# Editing a nanobody against a bacterial UPF0033 protein

A phenylalanine sits on a helix of this bacterial UPF0033 domain-containing protein, flanked by a lysine and a glutamate. The binder is a 112-residue nanobody, numbered sequentially rather than by an antibody scheme. All structures and binding outcomes here are computed, and none has been measured.

Target: MRLTAEPAQTICDDTGQTYVVDAHLDVRGLICPAPALESLKATMALRPGQVLEIVGDWVESKFEVPAAILRPGFSILAILEDEESDLWKIYVRRDH

Starting nanobody: EVQLVESGGGLVQAGGSLRLSCVASGITGGLKDMAWYRQPPGNERDWVATITRRRTYYADSVKGRFTVSRDNAKNTLYLQMNSLEPEDTATYYCWDFNRLIWGQGTLVTVSS

The two are predicted to dock like this:
């Protein structure tokens, strides 16, 4: 998988704060531990302050990705789910 | 003002048991997807256990010894820790996946 350059997009969290998404990672079709490993690797490739959108569809990874991101002290900005599919999106920020 | 407050930490000898609580205040609609993490002294924060509407999940290092549960009527998350080992020494945090908030932590010290 690779990071791609996409048109700028913004997300809004449940407090009303908005963020510009700088990069996208697609880990659909992968099972543990690959989604968590790829997510951390992609987050480490950002510049501090940048935001990554991670898209996946494996239930256990929805919880393992945050664990991998939180360990070095990065932030989880939002976790979105589609109730009609297994699709989830996790938005992370490289804080340092 | 949503807050998570952990309690129940303390000093316990190896082989002992301890039950942690995490009370959520300022919420409506009850708890949904919640987790316990721990941060050993001088180390990074590690995942311990997750509870969702449907299932529980555990880190390999705690399977069979720790049990996560909740009481939605009380907006409280629990972690029952049995057969404690010195390696379980850490500050334990609860985390709400839906609101993306942490508790303040409760210290567990396991002496040999």

Each design makes one edit to the current lead, the best nanobody so far. The first lead is the starting sequence, which has no reliable modelled placement on the target.

## The CDR3 and CDR2 loops

We begin with L to D at position 100, in CDR3, where the leucine has no dependable contacts. What happens to binding?

Prediction: It likely goes down. This design has no reliable placement either, so contacts cannot explain the drop.

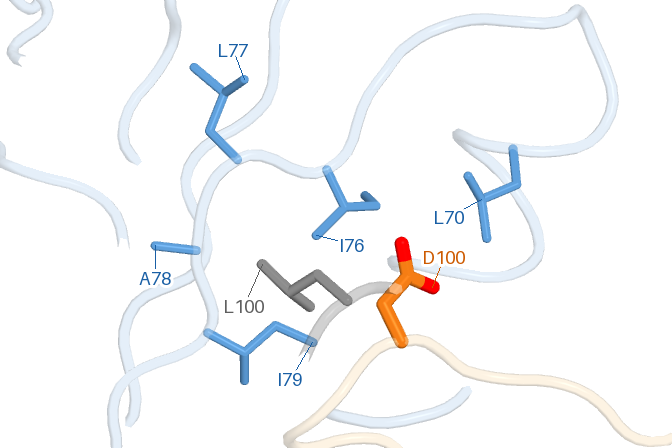
L to D at position 100 near target I76, L77 and I79, with the old side chain gray, the new one orange and target residues blue. The close-ups each come from a single predicted structure, whose polar contacts are dashed; the text counts only contacts that most of the models share.

Next is Y to H at position 57, in CDR2, also without known contacts. Does it disrupt association with the target?

Prediction: No, association is about the same. Trading one ring for another leaves the placement unresolved, and the starting sequence remains the lead.

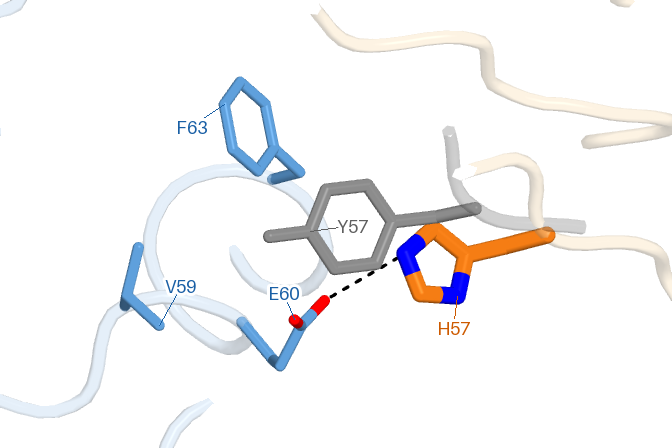
Y to H at position 57, with target V59, E60 and F63.

F to Y at position 97 adds a hydroxyl to a CDR3 ring with no established partner. Is this a worse binder than the current lead?

Prediction: No, it binds better. The nanobody now takes a defined position, with Y97 against F63 and P66 of the target helix. An aromatic ring suits those nonpolar neighbors, though the contacts don't reveal what the hydroxyl adds. Y97 is carried forward.

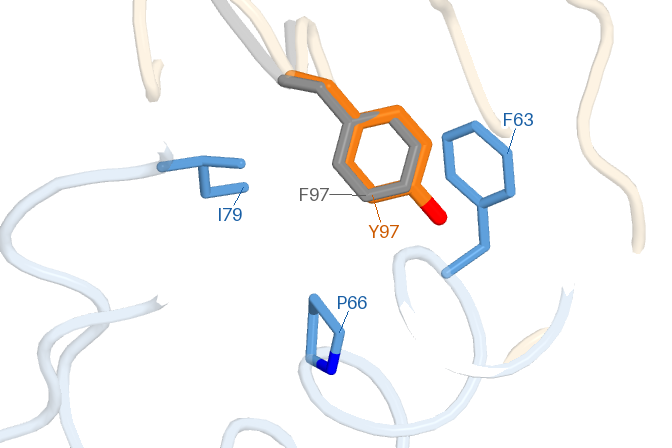
F to Y at position 97, with target F63, P66 and I79.

## The target's helix and neighboring strand

D to Y at position 33 replaces a CDR1 aspartate that rests against target F63, close to the like-charged target E81. Is this design worse at binding than the current lead?

Prediction: Yes, it is far worse. The placement becomes uncertain. Removing a possible repulsion looks attractive, but the aspartate's size or charge may matter more.

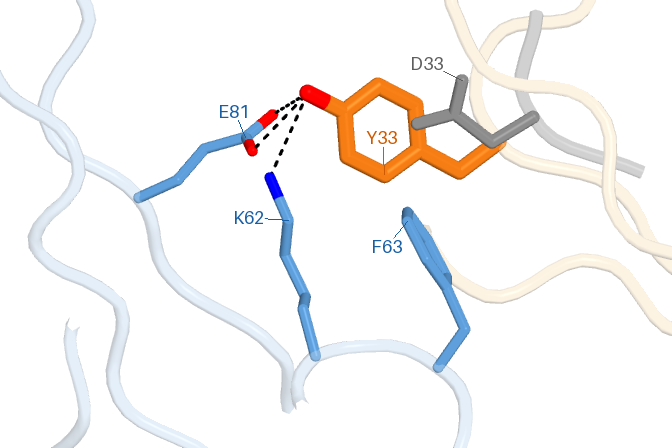
D to Y at position 33, with target K62, F63 and E81.

Y to A at position 57 removes a ring that lies against target E60 and F63. What happens to binding?

Prediction: It likely goes down. No dependable arrangement remains, plausibly because a methyl group cannot cover the same stretch of helix. Histidine, tested before the lead had a defined position, at least kept a ring.

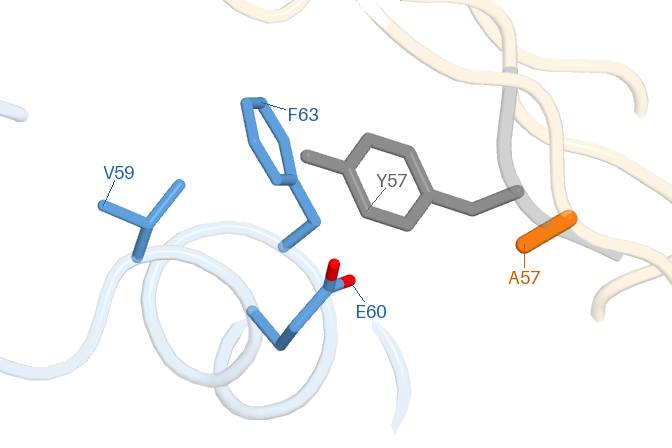
Y to A at position 57, with target V59, E60 and F63.

L to Y at position 100 changes a leucine that now touches I76, L77 and I79 on the target strand. Does it disrupt association?

Prediction: Yes, association is severely disrupted. The design loses its clear placement, perhaps because a long, rigid ring fits poorly against the strand.

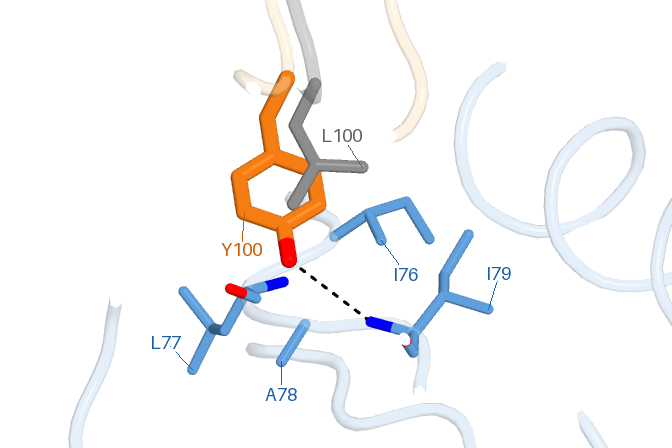
L to Y at position 100, with target I76 through I79.

T to Y at position 52 enlarges a CDR2 residue in contact with target F63. Does the nanobody bind worse than the current lead?

Prediction: Yes, it binds much worse. The complex is no longer well defined. Two aromatic rings can pair favorably, but there may be no room for another here.

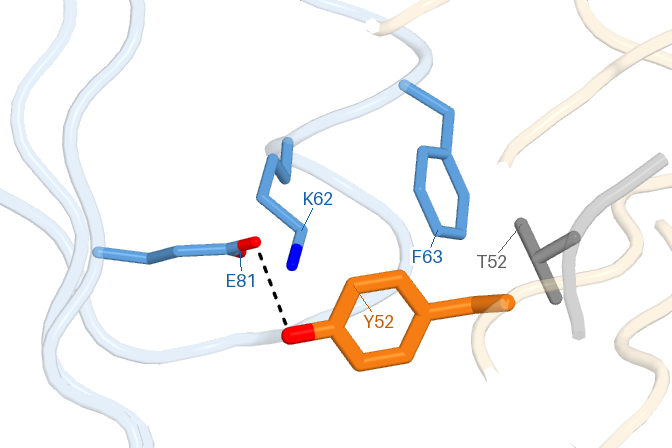
T to Y at position 52, with target K62, F63 and E81.

## CDR3 and its surroundings

N to D at position 98 puts a charge on a residue with no consistent target contact. Is this design worse than the current lead?

Prediction: Yes, it is worse. Its placement is unreliable, and no lost contact explains why. An effect on loop shape or overall charge is possible.

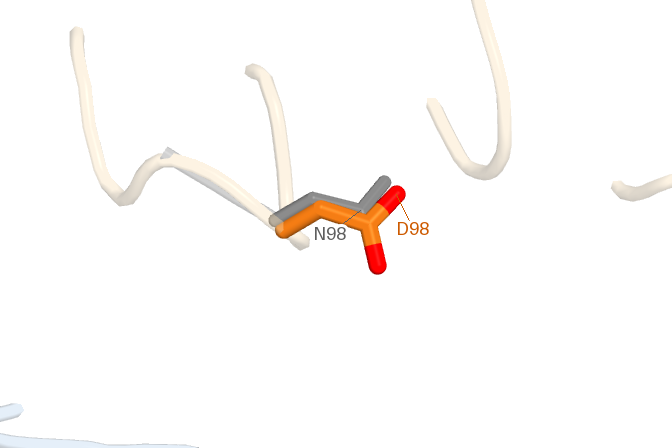
N to D at position 98, with no target residue close enough to draw.

Y to W at position 97 enlarges the ring that meets target F63 and P66. What happens to binding?

Prediction: It likely goes down. The nanobody no longer settles in one place. Tyrosine outperforms both phenylalanine and tryptophan, suggesting that ring shape and the hydroxyl matter together.

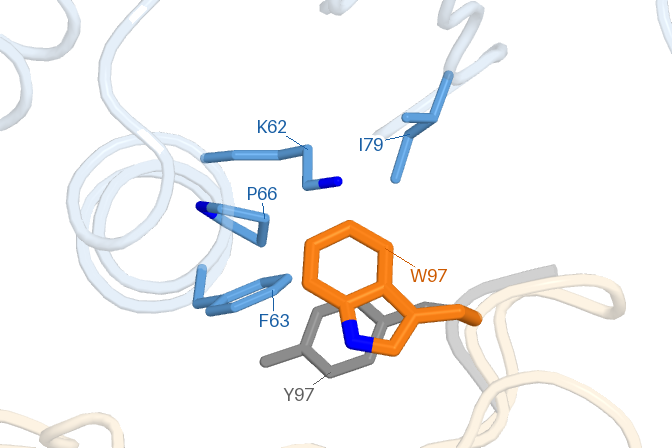
Y to W at position 97, with target K62, F63, P66 and I79.

L to K at position 100 puts a positive charge where leucine meets target I76, L77 and I79. Does it disrupt association?

Prediction: Yes, association is strongly disrupted. No credible placement emerges. These nonpolar side chains offer no compensation for burying a charge, which may also bear on the aspartate result.

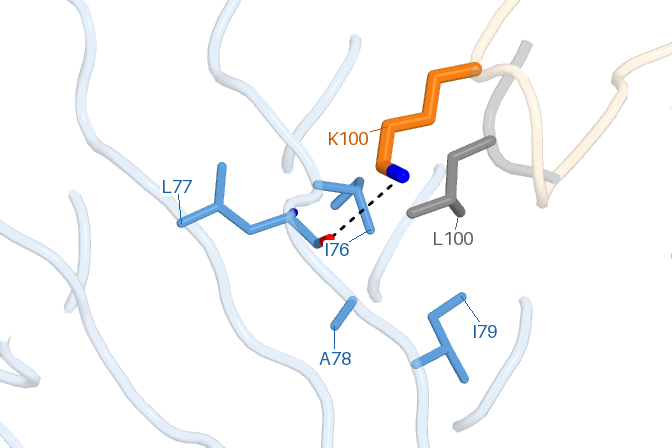
L to K at position 100, with target I76 through I79.

L to A at position 100 shortens the side chain touching those same three target residues. Is this a worse binder than the current lead?

Prediction: Yes, it binds far worse. The placement is again uncertain. Alanine is nonpolar, but may offer too little surface to hold the loop against the strand.

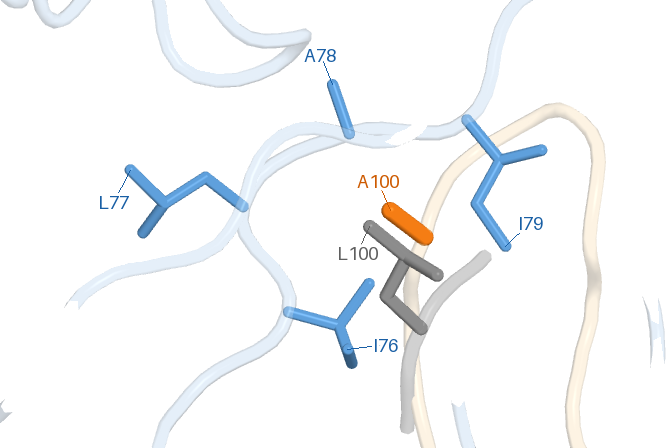
L to A at position 100, with target I76 through I79.

L to S at position 100 offers that nonpolar strand patch a small polar group in place of leucine. Is this design worse at binding?

Prediction: Yes, it is worse. It also lacks a dependable placement. Lost packing is a plausible cause, though it doesn't explain why serine costs less than alanine.

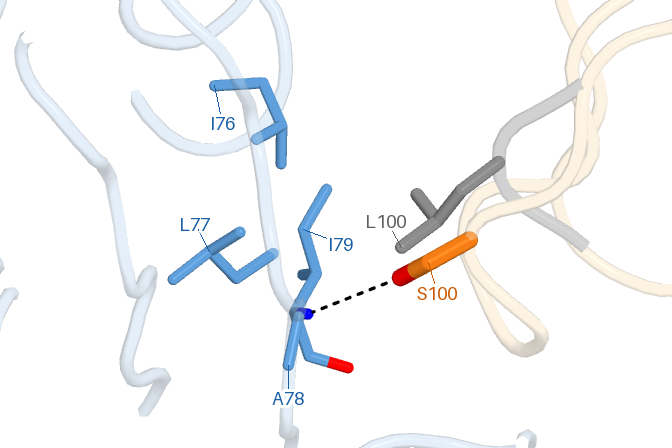
L to S at position 100, with target I76 through I79.

## CDR1 beside the helix

D to V at position 33 swaps the aspartate next to target F63 and E81 for a branched nonpolar residue. What happens to binding?

Prediction: It likely goes down sharply. The arrangement becomes unclear. Valine is close to aspartate in size, so bulk alone seems unlikely to explain the losses here.

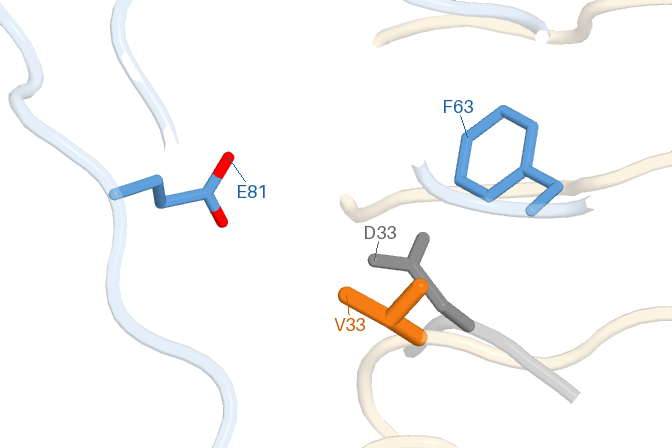
D to V at position 33, with target F63 and E81.

D to G at position 33 removes the side chain touching target F63, along with its charge near target E81. Does it disrupt association?

Prediction: Yes, association is disrupted, though less than with tyrosine or valine. This design cannot be placed reliably either. All three lose the carboxylate, suggesting that it does useful work, while the larger replacements may also fit badly.

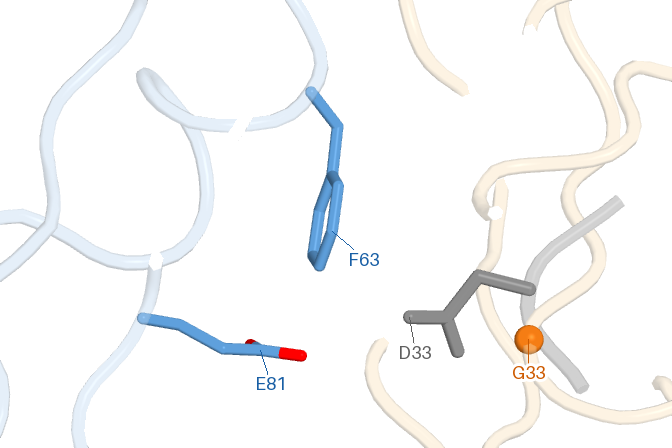
D to G at position 33, with target F63 and E81.

## The loops facing strand and helix

L to P at position 100 replaces the leucine on target I76, L77 and I79 with a ring that closes onto the backbone. Does the nanobody bind worse than the current lead?

Prediction: No, it binds far better. P100 sits against target I76 and A78, and the nanobody's W95 gains contacts with target P66, I76 and I79. Unlike the other replacements, proline tightly restricts the backbone while supplying a compact nonpolar surface, which may shape CDR3 so that W95 can reach both helix and strand. This design becomes the lead.

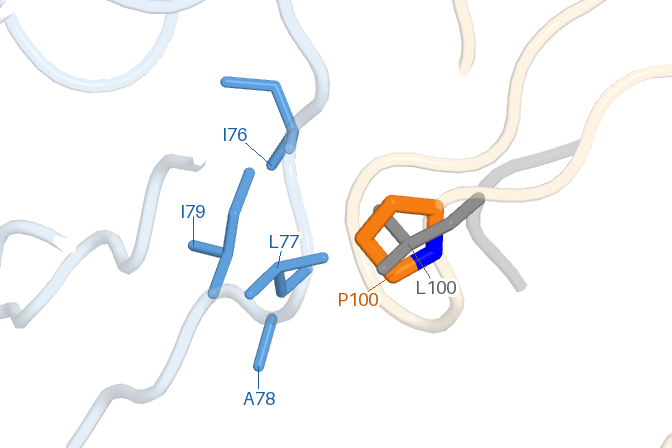
L to P at position 100, with target I76 through I79.

T to G at position 52 removes a side chain that rests on target F63. Is this design worse at binding than the current lead?

Prediction: No, it is better. G52 only grazes F63, while the nanobody's neighboring R53 gains a salt bridge to target E81. Extra room or flexibility may let CDR2 make that pairing, consistent with tyrosine faring badly here. G52 is kept.

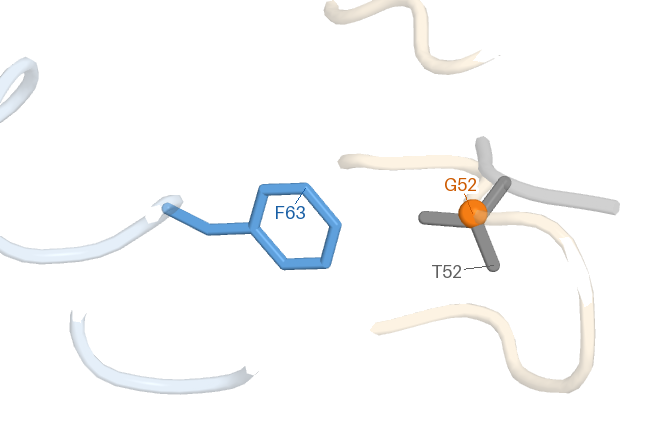
T to G at position 52, with target F63.

## What this target wants

The best design combines Y97, P100 and G52. It is predicted to bind far better than the start, with a confidently modelled interface.

Final nanobody: EVQLVESGGGLVQAGGSLRLSCVASGITGGLKDMAWYRQPPGNERDWVATIGRRRTYYADSVKGRFTVSRDNAKNTLYLQMNSLEPEDTATYYCWDYNRPIWGQGTLVTVSS

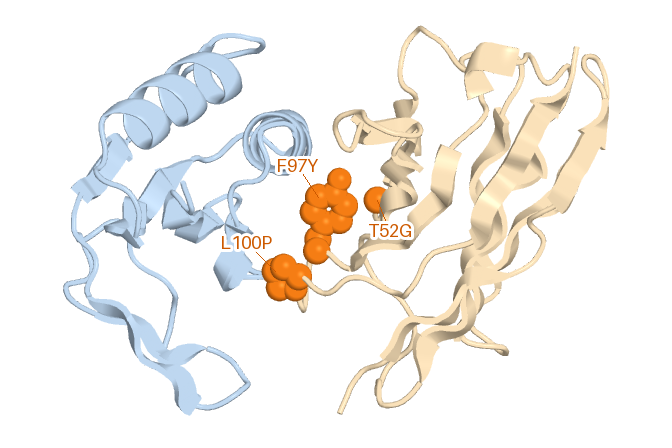
The final complex, with the target pale blue, the nanobody pale orange and side chains that differ from the start as orange spheres.

The predictions favor a nonpolar core across the target's helix and strand. The nanobody's D33, T50, Y57 and Y97 surround target F63, while its W95 spans target P66, L70, I76 and I79. Framework residues Y37, W47 and W102 extend the cover over target A67 and L70, with Y37 hydrogen-bonding to the A67 backbone.

Salt bridges border that core. Nanobody D33 pairs with target K62 in the final model, which may explain its value despite the nearby like charge. Nanobody E44 and D46 meet target R71, and nanobody R53, R55 and R99 meet target E81, E60 and D14, respectively. Of these charged positions, only 33 is tested by edits.

Among the residues tried, the predictions favor tyrosine at 97, proline at 100, glycine at 52, aspartate at 33, a ring at 57 and asparagine at 98. They argue against bulk at 52, a larger ring at 97, removing the acid at 33 or adding one at 98, and charged, aromatic, alanine or serine replacements at 100.